# Reshaping a minibinder for a Spirochaetaceae phosphoesterase

A tyrosine sits in a loop at one side of this binding site, close to an exposed strand and a short stretch of helix. The target is a phosphoesterase from a Spirochaetaceae bacterium, possibly just one domain of it, and the binder is a 63-residue miniprotein. All structures and binding effects here were computed, not measured.

Target: MKIAIISDIHDNVWNLRSVLAVLDDADAMLCCGDLCAPFMVARLVDGFGSRPIHIVFGNNDGDLYRITEAASKFDNVQLHGELFSGRLGGRSFVATHYDTVAAAIDTSKADVVCYGHNHQYALERNANSWVINPGAVMGYTPAGNKEIPVSYVIYDTDLHLAEGRQIGNGNRCGSRPEPLPGPADQASGAHSG

Starting binder: MLREEIERFAGGIEDPRMEPARRGLWAVSFRFRDERGRPLLWEVPFADEAEAREVFAFARRLA

This is the structural model for those sequences.
Amino acid sequence: MKIAIISDIHDNVWNLRSVLAVLDDADAMLCCGDLCAPFMVARLVDGFGSRPIHIVFGNNDGDLYRITEAASKFDNVQLHGELFSGRLGGRSFVATHYDTVAAAIDTSKADVVCYGHNHQYALERNANSWVINPGAVMGYTPAGNKEIPVSYVIYDTDLHLAEGRQIGNGNRCGSRPEPLPGPADQASGAHSG
Amino acid sequence: MLREEIERFAGGIEDPRMEPARRGLWAVSFRFRDERGRPLLWEVPFADEAEAREVFAFARRLA
Repeated sequence: MKIAIISDIHDNVWNLRSVLAVLDDADAMLCCGDLCAPFMVARLVDGFGSRPIHIVFGNNDGDLYRITEAASKFDNVQLHGELFSGRLGGRSFVATHYDTVAAAIDTSKADVVCYGHNHQYALERNANSWVINPGAVMGYTPAGNKEIPVSYVIYDTDLHLAEGRQIGNGNRCGSRPEPLPGPADQASGAHSG
Repeated sequence: MLREEIERFAGGIEDPRMEPARRGLWAVSFRFRDERGRPLLWEVPFADEAEAREVFAFARRLA
């Protein structure tokens, strides 16, 4: 079976729509967190239909109560808290939002280790295991306040193969999201954007 | 703008395709290799088949 691995949507319904439009070959989805708002659950179902959706929570998934309430409306959505450890298509998966947690996992005990958080696409083979950061559906990285390619990964459980994918940036289904404002009032309390 | 983006891959475009996608959309795609030689798929959905065909033909010319 083919698993679509995505992460770090950050409410970007426009980029999400474009990703979901090209996922007809996927049998299930694994989202590594940072949806962020509760309404994103319905947006995932809108484009993925009744196919299984597995979600772990990221650090920006703030309204966990309402995310859980939204997910309860759909039989195909499973929330796994901060760690997924299970089997999909006969393969063992460990998924966490945090790159630091993923780095501590013994990869010899899973076929696939998935993470997100840092918005950095990575597709690595470590012996017989895949270590995957699908990048960010948001198409943005806070490090340097930059646009990045919208990316995700397809993993084939039968072949034990993973392929990175990018969504073209031009005239995607609708307008491009506006660039995020510069750093919010962090240390100085000053902002312009 | 898509043409400018596709041109950045010139000389590295592999296996350009145009295929049906969800809900009557069309996907134009091709493979390319990253700095480490790993293959990736570039893809974009279109509602308009004629626009998809133009983008696909452009990608094929650069392949």

In the starting model, the binder's third strand paired with the target's backbone: binder L41 hydrogen-bonded to target G164 and Q166, and binder E43 to target Q166 and G168. Each candidate was made from, and compared with, the best design so far. Mutations always refer to the binder.

## L40Y

Binder L40, on the third strand, rested against that loop tyrosine, target Y121, and against G164. With tyrosine in its place, predicted affinity was lower. The new ring reached the same two residues, so it may have added bulk and a hydroxyl for no return.

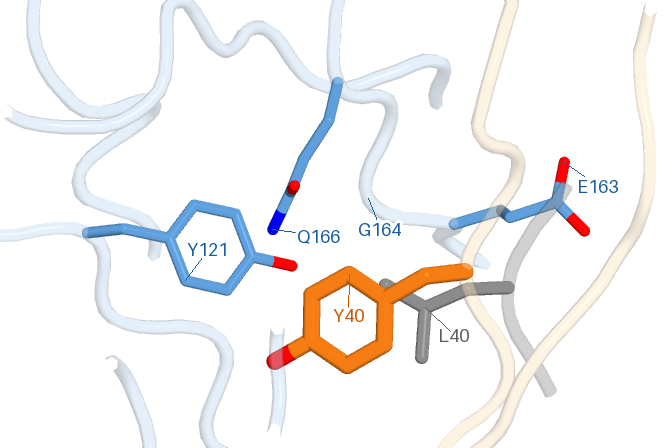
L40Y near target Y121, G164 and Q166, with the old side chain gray, the new one orange and target residues blue. Throughout, dashed lines are the polar contacts of just the one model drawn; only those that persist from model to model count as bonds in the text.

## P45W

P45, further along that strand, nestled against target S18, A21, V22 and C173. The tryptophan candidate was predicted to bind far worse and could not be placed reliably. A large indole probably does not fit where the compact proline sat.

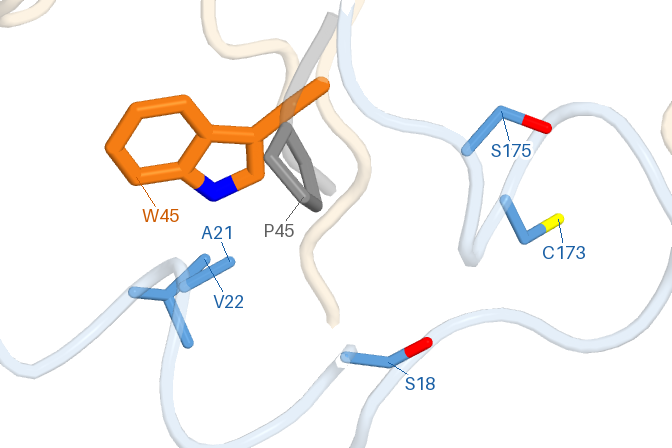
P45W beside target S18, A21, V22 and C173.

## R22K + E43D

Binder R22 formed a salt bridge with target D24. Binder E43, besides pairing backbones, touched target V22 and I167 and hydrogen-bonded to Y152. Changing both was predicted to destabilize the complex severely, leaving its arrangement uncertain. Aspartate may be too short to reach Y152, though this candidate alone cannot separate the mutations.

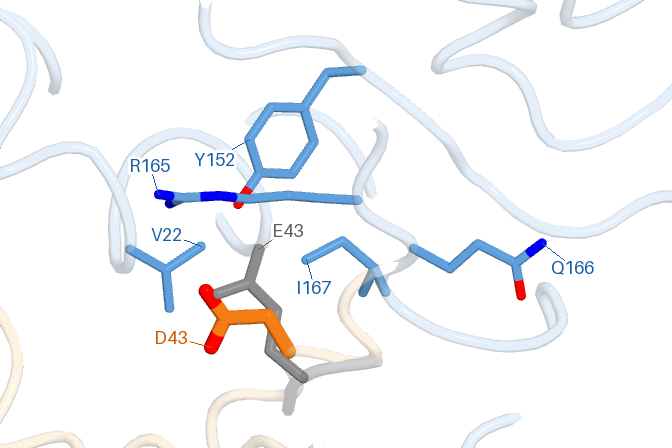
E43D with target V22, Y152, R165 and I167.

## V44L

V44 lay against target G168 in the paired strand. Leucine was expected to make a weaker binder. It still touched G168, but the binder shifted, perhaps because a longer side chain without valine's strand-favoring branch fits less comfortably.

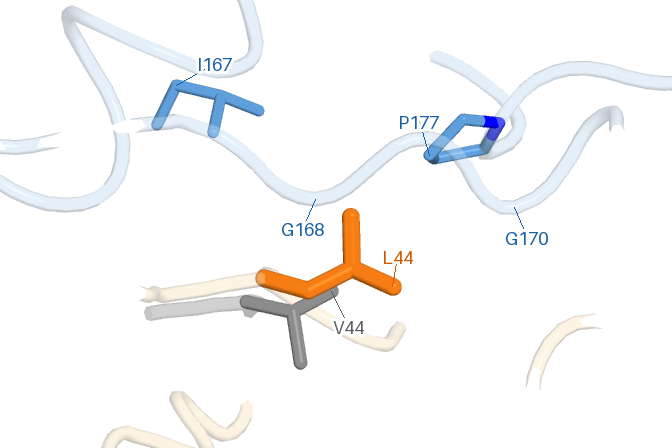
V44L near target I167, G168 and G170.

## F32V

F32, on the second strand, leaned on target Q166. Shrinking it to valine left predicted affinity about level, and the mutation was not kept. Valine made no lasting contact, but binder W42 picked up Q166 and P39 gained a backbone hydrogen bond to target G164. These may have offset the loss, even as binder L40 left Y121.

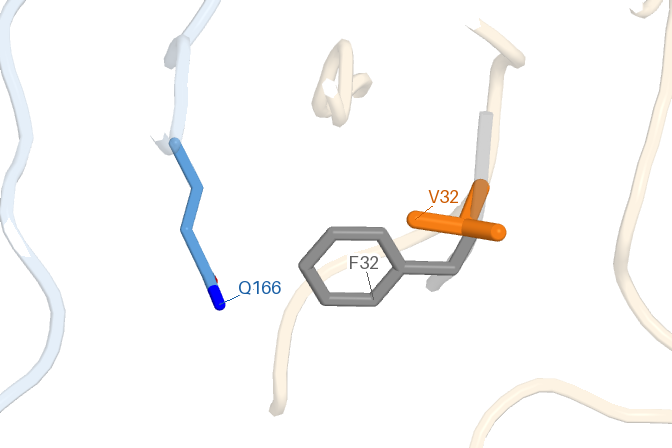
F32V next to target Q166.

## P45Q

This candidate put glutamine in place of the proline touching target S18, A21, V22 and C173. Predicted affinity fell sharply, and no dependable binding arrangement emerged. Since tryptophan fared similarly, the spot seems to need proline's small nonpolar ring, its rigid backbone, or both.

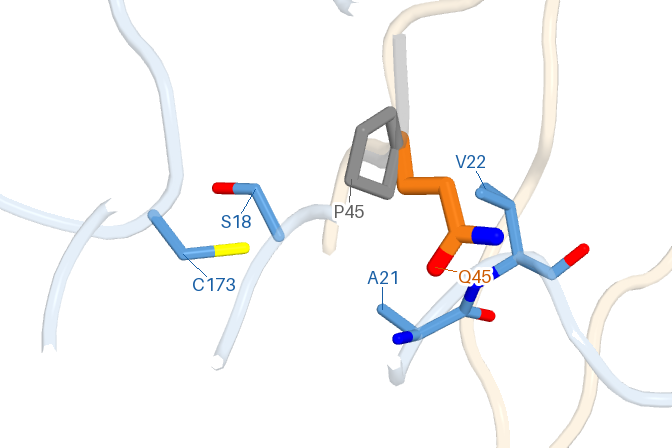
P45Q laid onto the earlier design's pose, with target S18, A21, V22 and C173.

## A21S + E43P

Binder A21, on the first strand, only grazed target A21 and D24, while E43 bonded to target Y152, Q166 and G168. The pair was predicted to bind worse. Serine gained a hydrogen bond to D24, but the binder moved and P43 kept none of glutamate's hydrogen bonds. Proline lacks the backbone NH used in strand pairing, making it the likelier cause.

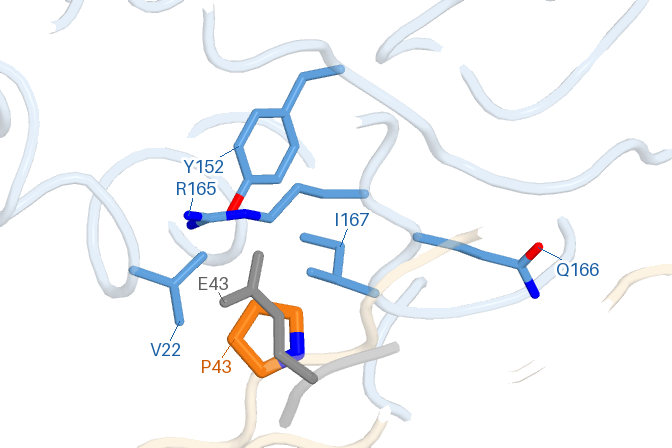
E43P among target V22, Y152, R165, Q166 and I167.

## L41N + E43K

Binder L41 and E43 supplied the backbone pairing, and L41 also lay against target R165. With both replaced, the candidate was expected to be a much weaker binder, and its placement was unreliable. Lysine would bring positive charge near R165 and asparagine favors strands less than leucine does; either could have contributed.

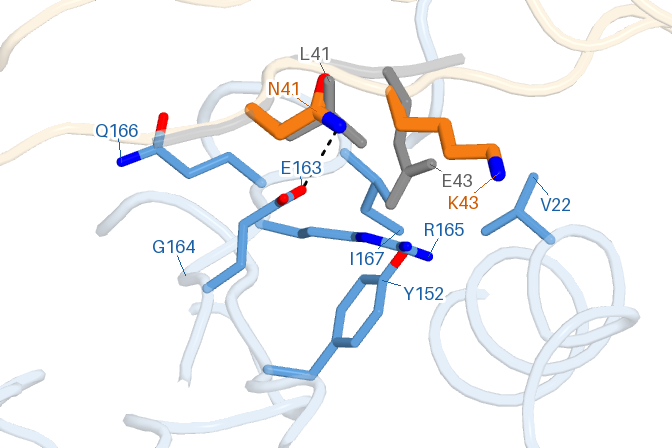
L41N + E43K along target G164 to I167, with V22 and Y152.

## W42E

Binder W42 covered target G168. Glutamate here was predicted to destabilize the complex greatly. It formed hydrogen bonds to target Q166 and the G168 backbone, while binder E5 lost its hold on G168 and N169. Glycine leaves backbone exposed for a flat ring to lie on, and the new polar bonds apparently could not replace that packing.

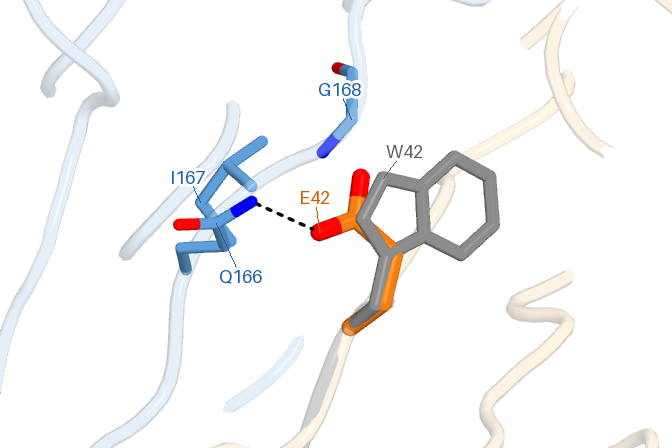
W42E beside target Q166, I167 and G168.

## L40Q + L41A

These neighboring leucines touched target Y121 and G164 (L40) and R165 (L41). Predicted affinity was lower for the double mutant. A41 preserved the backbone pairing and R165 contact, but Q40 lost Y121 and the binder shifted. Reduced nonpolar packing is a plausible cause, though neither mutation was tested alone.

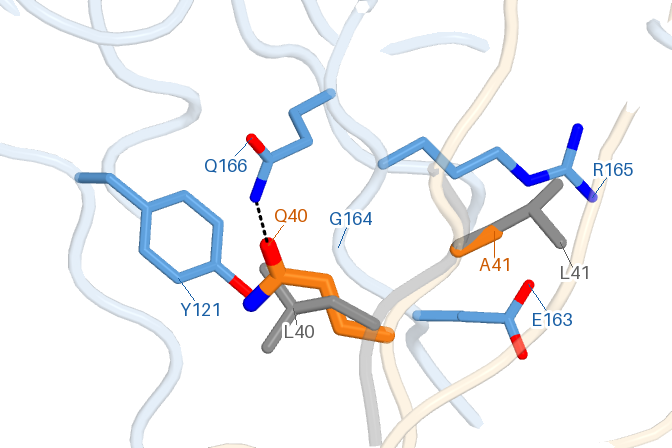
L40Q + L41A facing target Y121, G164, R165 and Q166.

## L40W

Tryptophan next replaced the leucine that touched target Y121 and G164. This candidate was predicted to bind better and became the best design so far. W40 kept both contacts and added target S151, R165 and Q166. The broad indole seems to span a surface that leucine, tyrosine and glutamine could not, outweighing losses as the binder shifted, including the salt bridge from binder R36 to target E124.

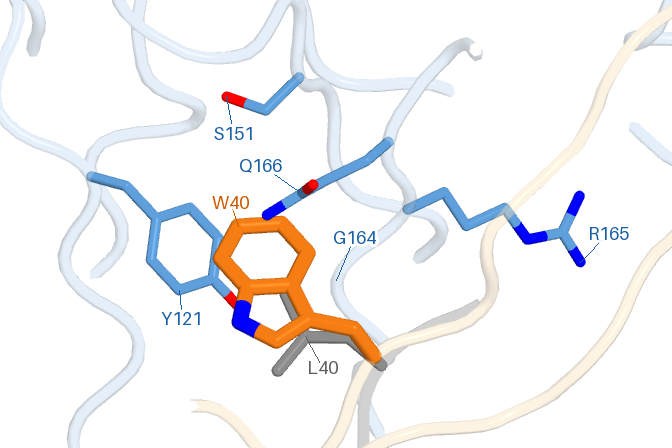
L40W against target Y121, S151, G164, R165 and Q166.

## R38N

With W40 in place, binder R38 on the third strand lay against target Y121. Asparagine was expected to give a weaker binder. It exchanged that contact for a hydrogen bond to the target L123 backbone, and the binder moved. Arginine's long side chain is probably a better partner for the aromatic ring.

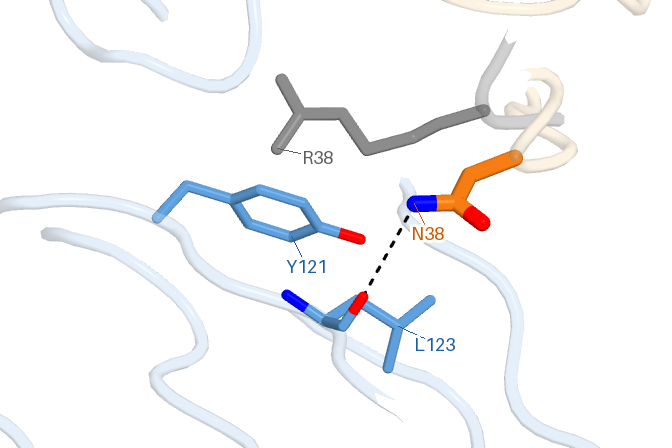
R38N near target Y121 and L123.

## E5D + R23Y

Binder E5, in the first helix, touched target G168 and hydrogen-bonded to the N169 backbone; loop residue R23 merely brushed target D46. Together the mutations made little predicted difference and were left behind. D5 lost steady contact while Y23 settled against target R17 and A21, so loss and gain may have cancelled.

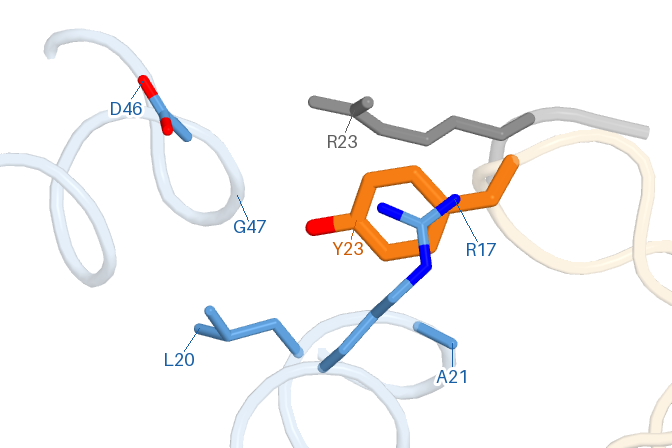
R23Y near target R17, A21 and D46, with the old binder laid onto the new pose.

## M1Y

The binder's first residue had no persistent contact with the target. With tyrosine there, predicted affinity was essentially unchanged, so methionine stayed. Y1 found no steady partner either, as might be expected at a chain end.

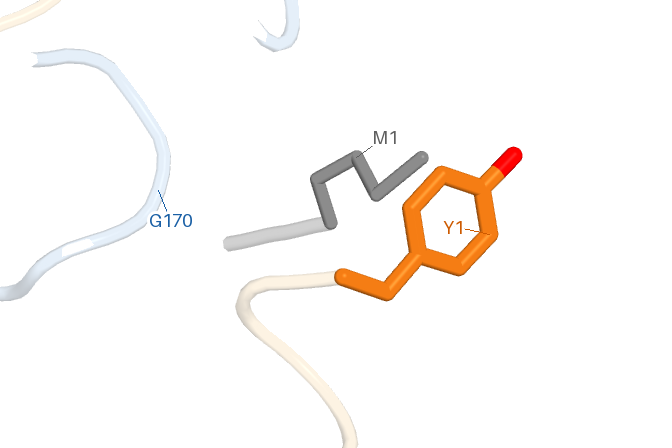
M1Y with target G170.

## R22K

Binder R22 made a salt bridge and a backbone hydrogen bond with target D24, close to the like-charged R51. Lysine was predicted to bind about as well and was not adopted. It lost the salt bridge but kept the backbone bond, and also escaped the close approach to R51, which may have compensated. Although the surrounding design now differed, this points to E43D as the main problem in R22K + E43D.

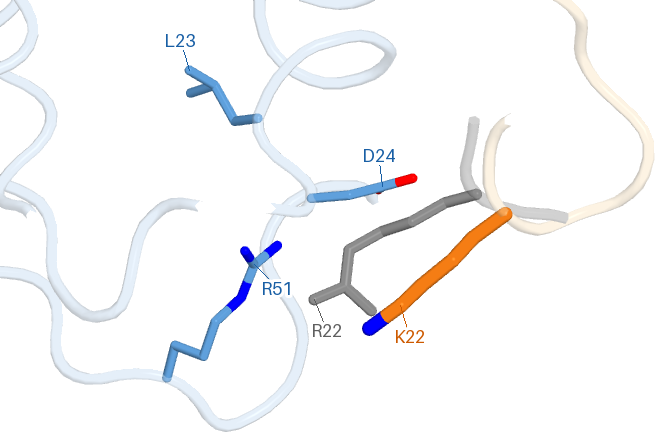
R22K beside target L23, D24 and R51.

## A21L + F32Y

Binder A21 was barely in reach of target A21 and D24, and F32 rested on target Q166. This pair was predicted to stabilize the complex and was carried forward. L21 reached the nonpolar target V22, while Y32 kept its packing on Q166 and added a hydrogen bond to it. Both are plausible gains, but their shares are unknown.

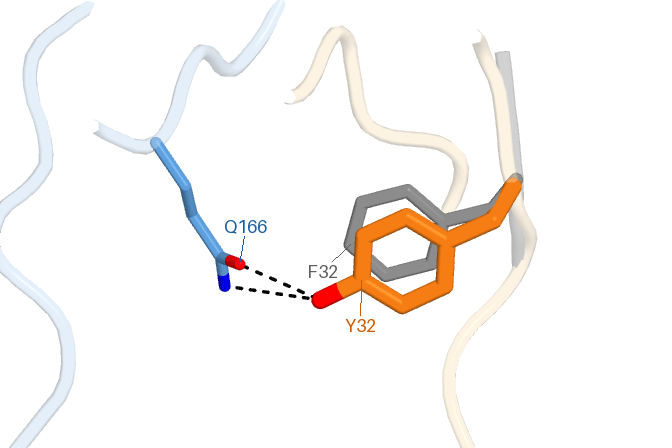
F32Y next to target Q166.

## The final design

The best design overall carried A21L + F32Y + L40W. Its predicted affinity was much higher than the starting binder's, and its interface was modelled with confidence.

Final binder: MLREEIERFAGGIEDPRMEPLRRGLWAVSFRYRDERGRPWLWEVPFADEAEAREVFAFARRLA

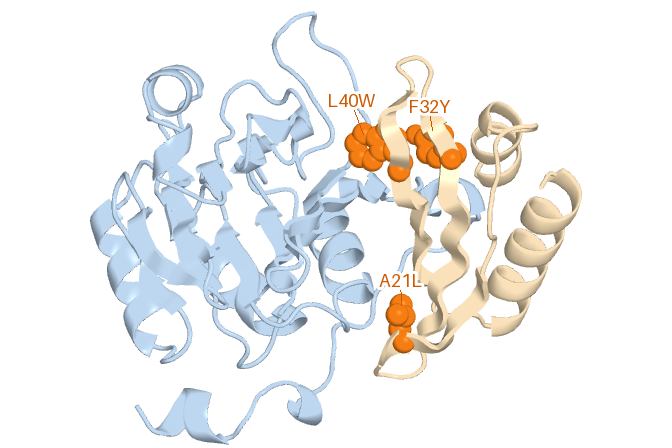
The final complex, with the target pale blue, the binder pale orange and the side chains that differ from the start as orange spheres.

## What this target wants

The predictions favor a binder strand paired, through positions 41 and 43, with target G164, Q166 and G168. Along it they favor tryptophan at 40 to span Y121, S151 and G164 to Q166, and arginine at 38 against Y121. They also favor leucine at 41, tryptophan at 42 over G168, glutamate at 43 for Y152 and R165, valine at 44, and compact proline at 45 against S18, A21 and V22.

At the edges, leucine at 21 and tyrosine at 32 were favored as a pair, while binder positions 1, 5, 22 and 23 tolerated the changes that left the central strand intact. The predictions argue against larger side chains at 44 and 45, glutamate at 42, and trading packing on Y121 for a small polar group. Replacing E43 also looks risky, although it was only ever changed alongside another residue.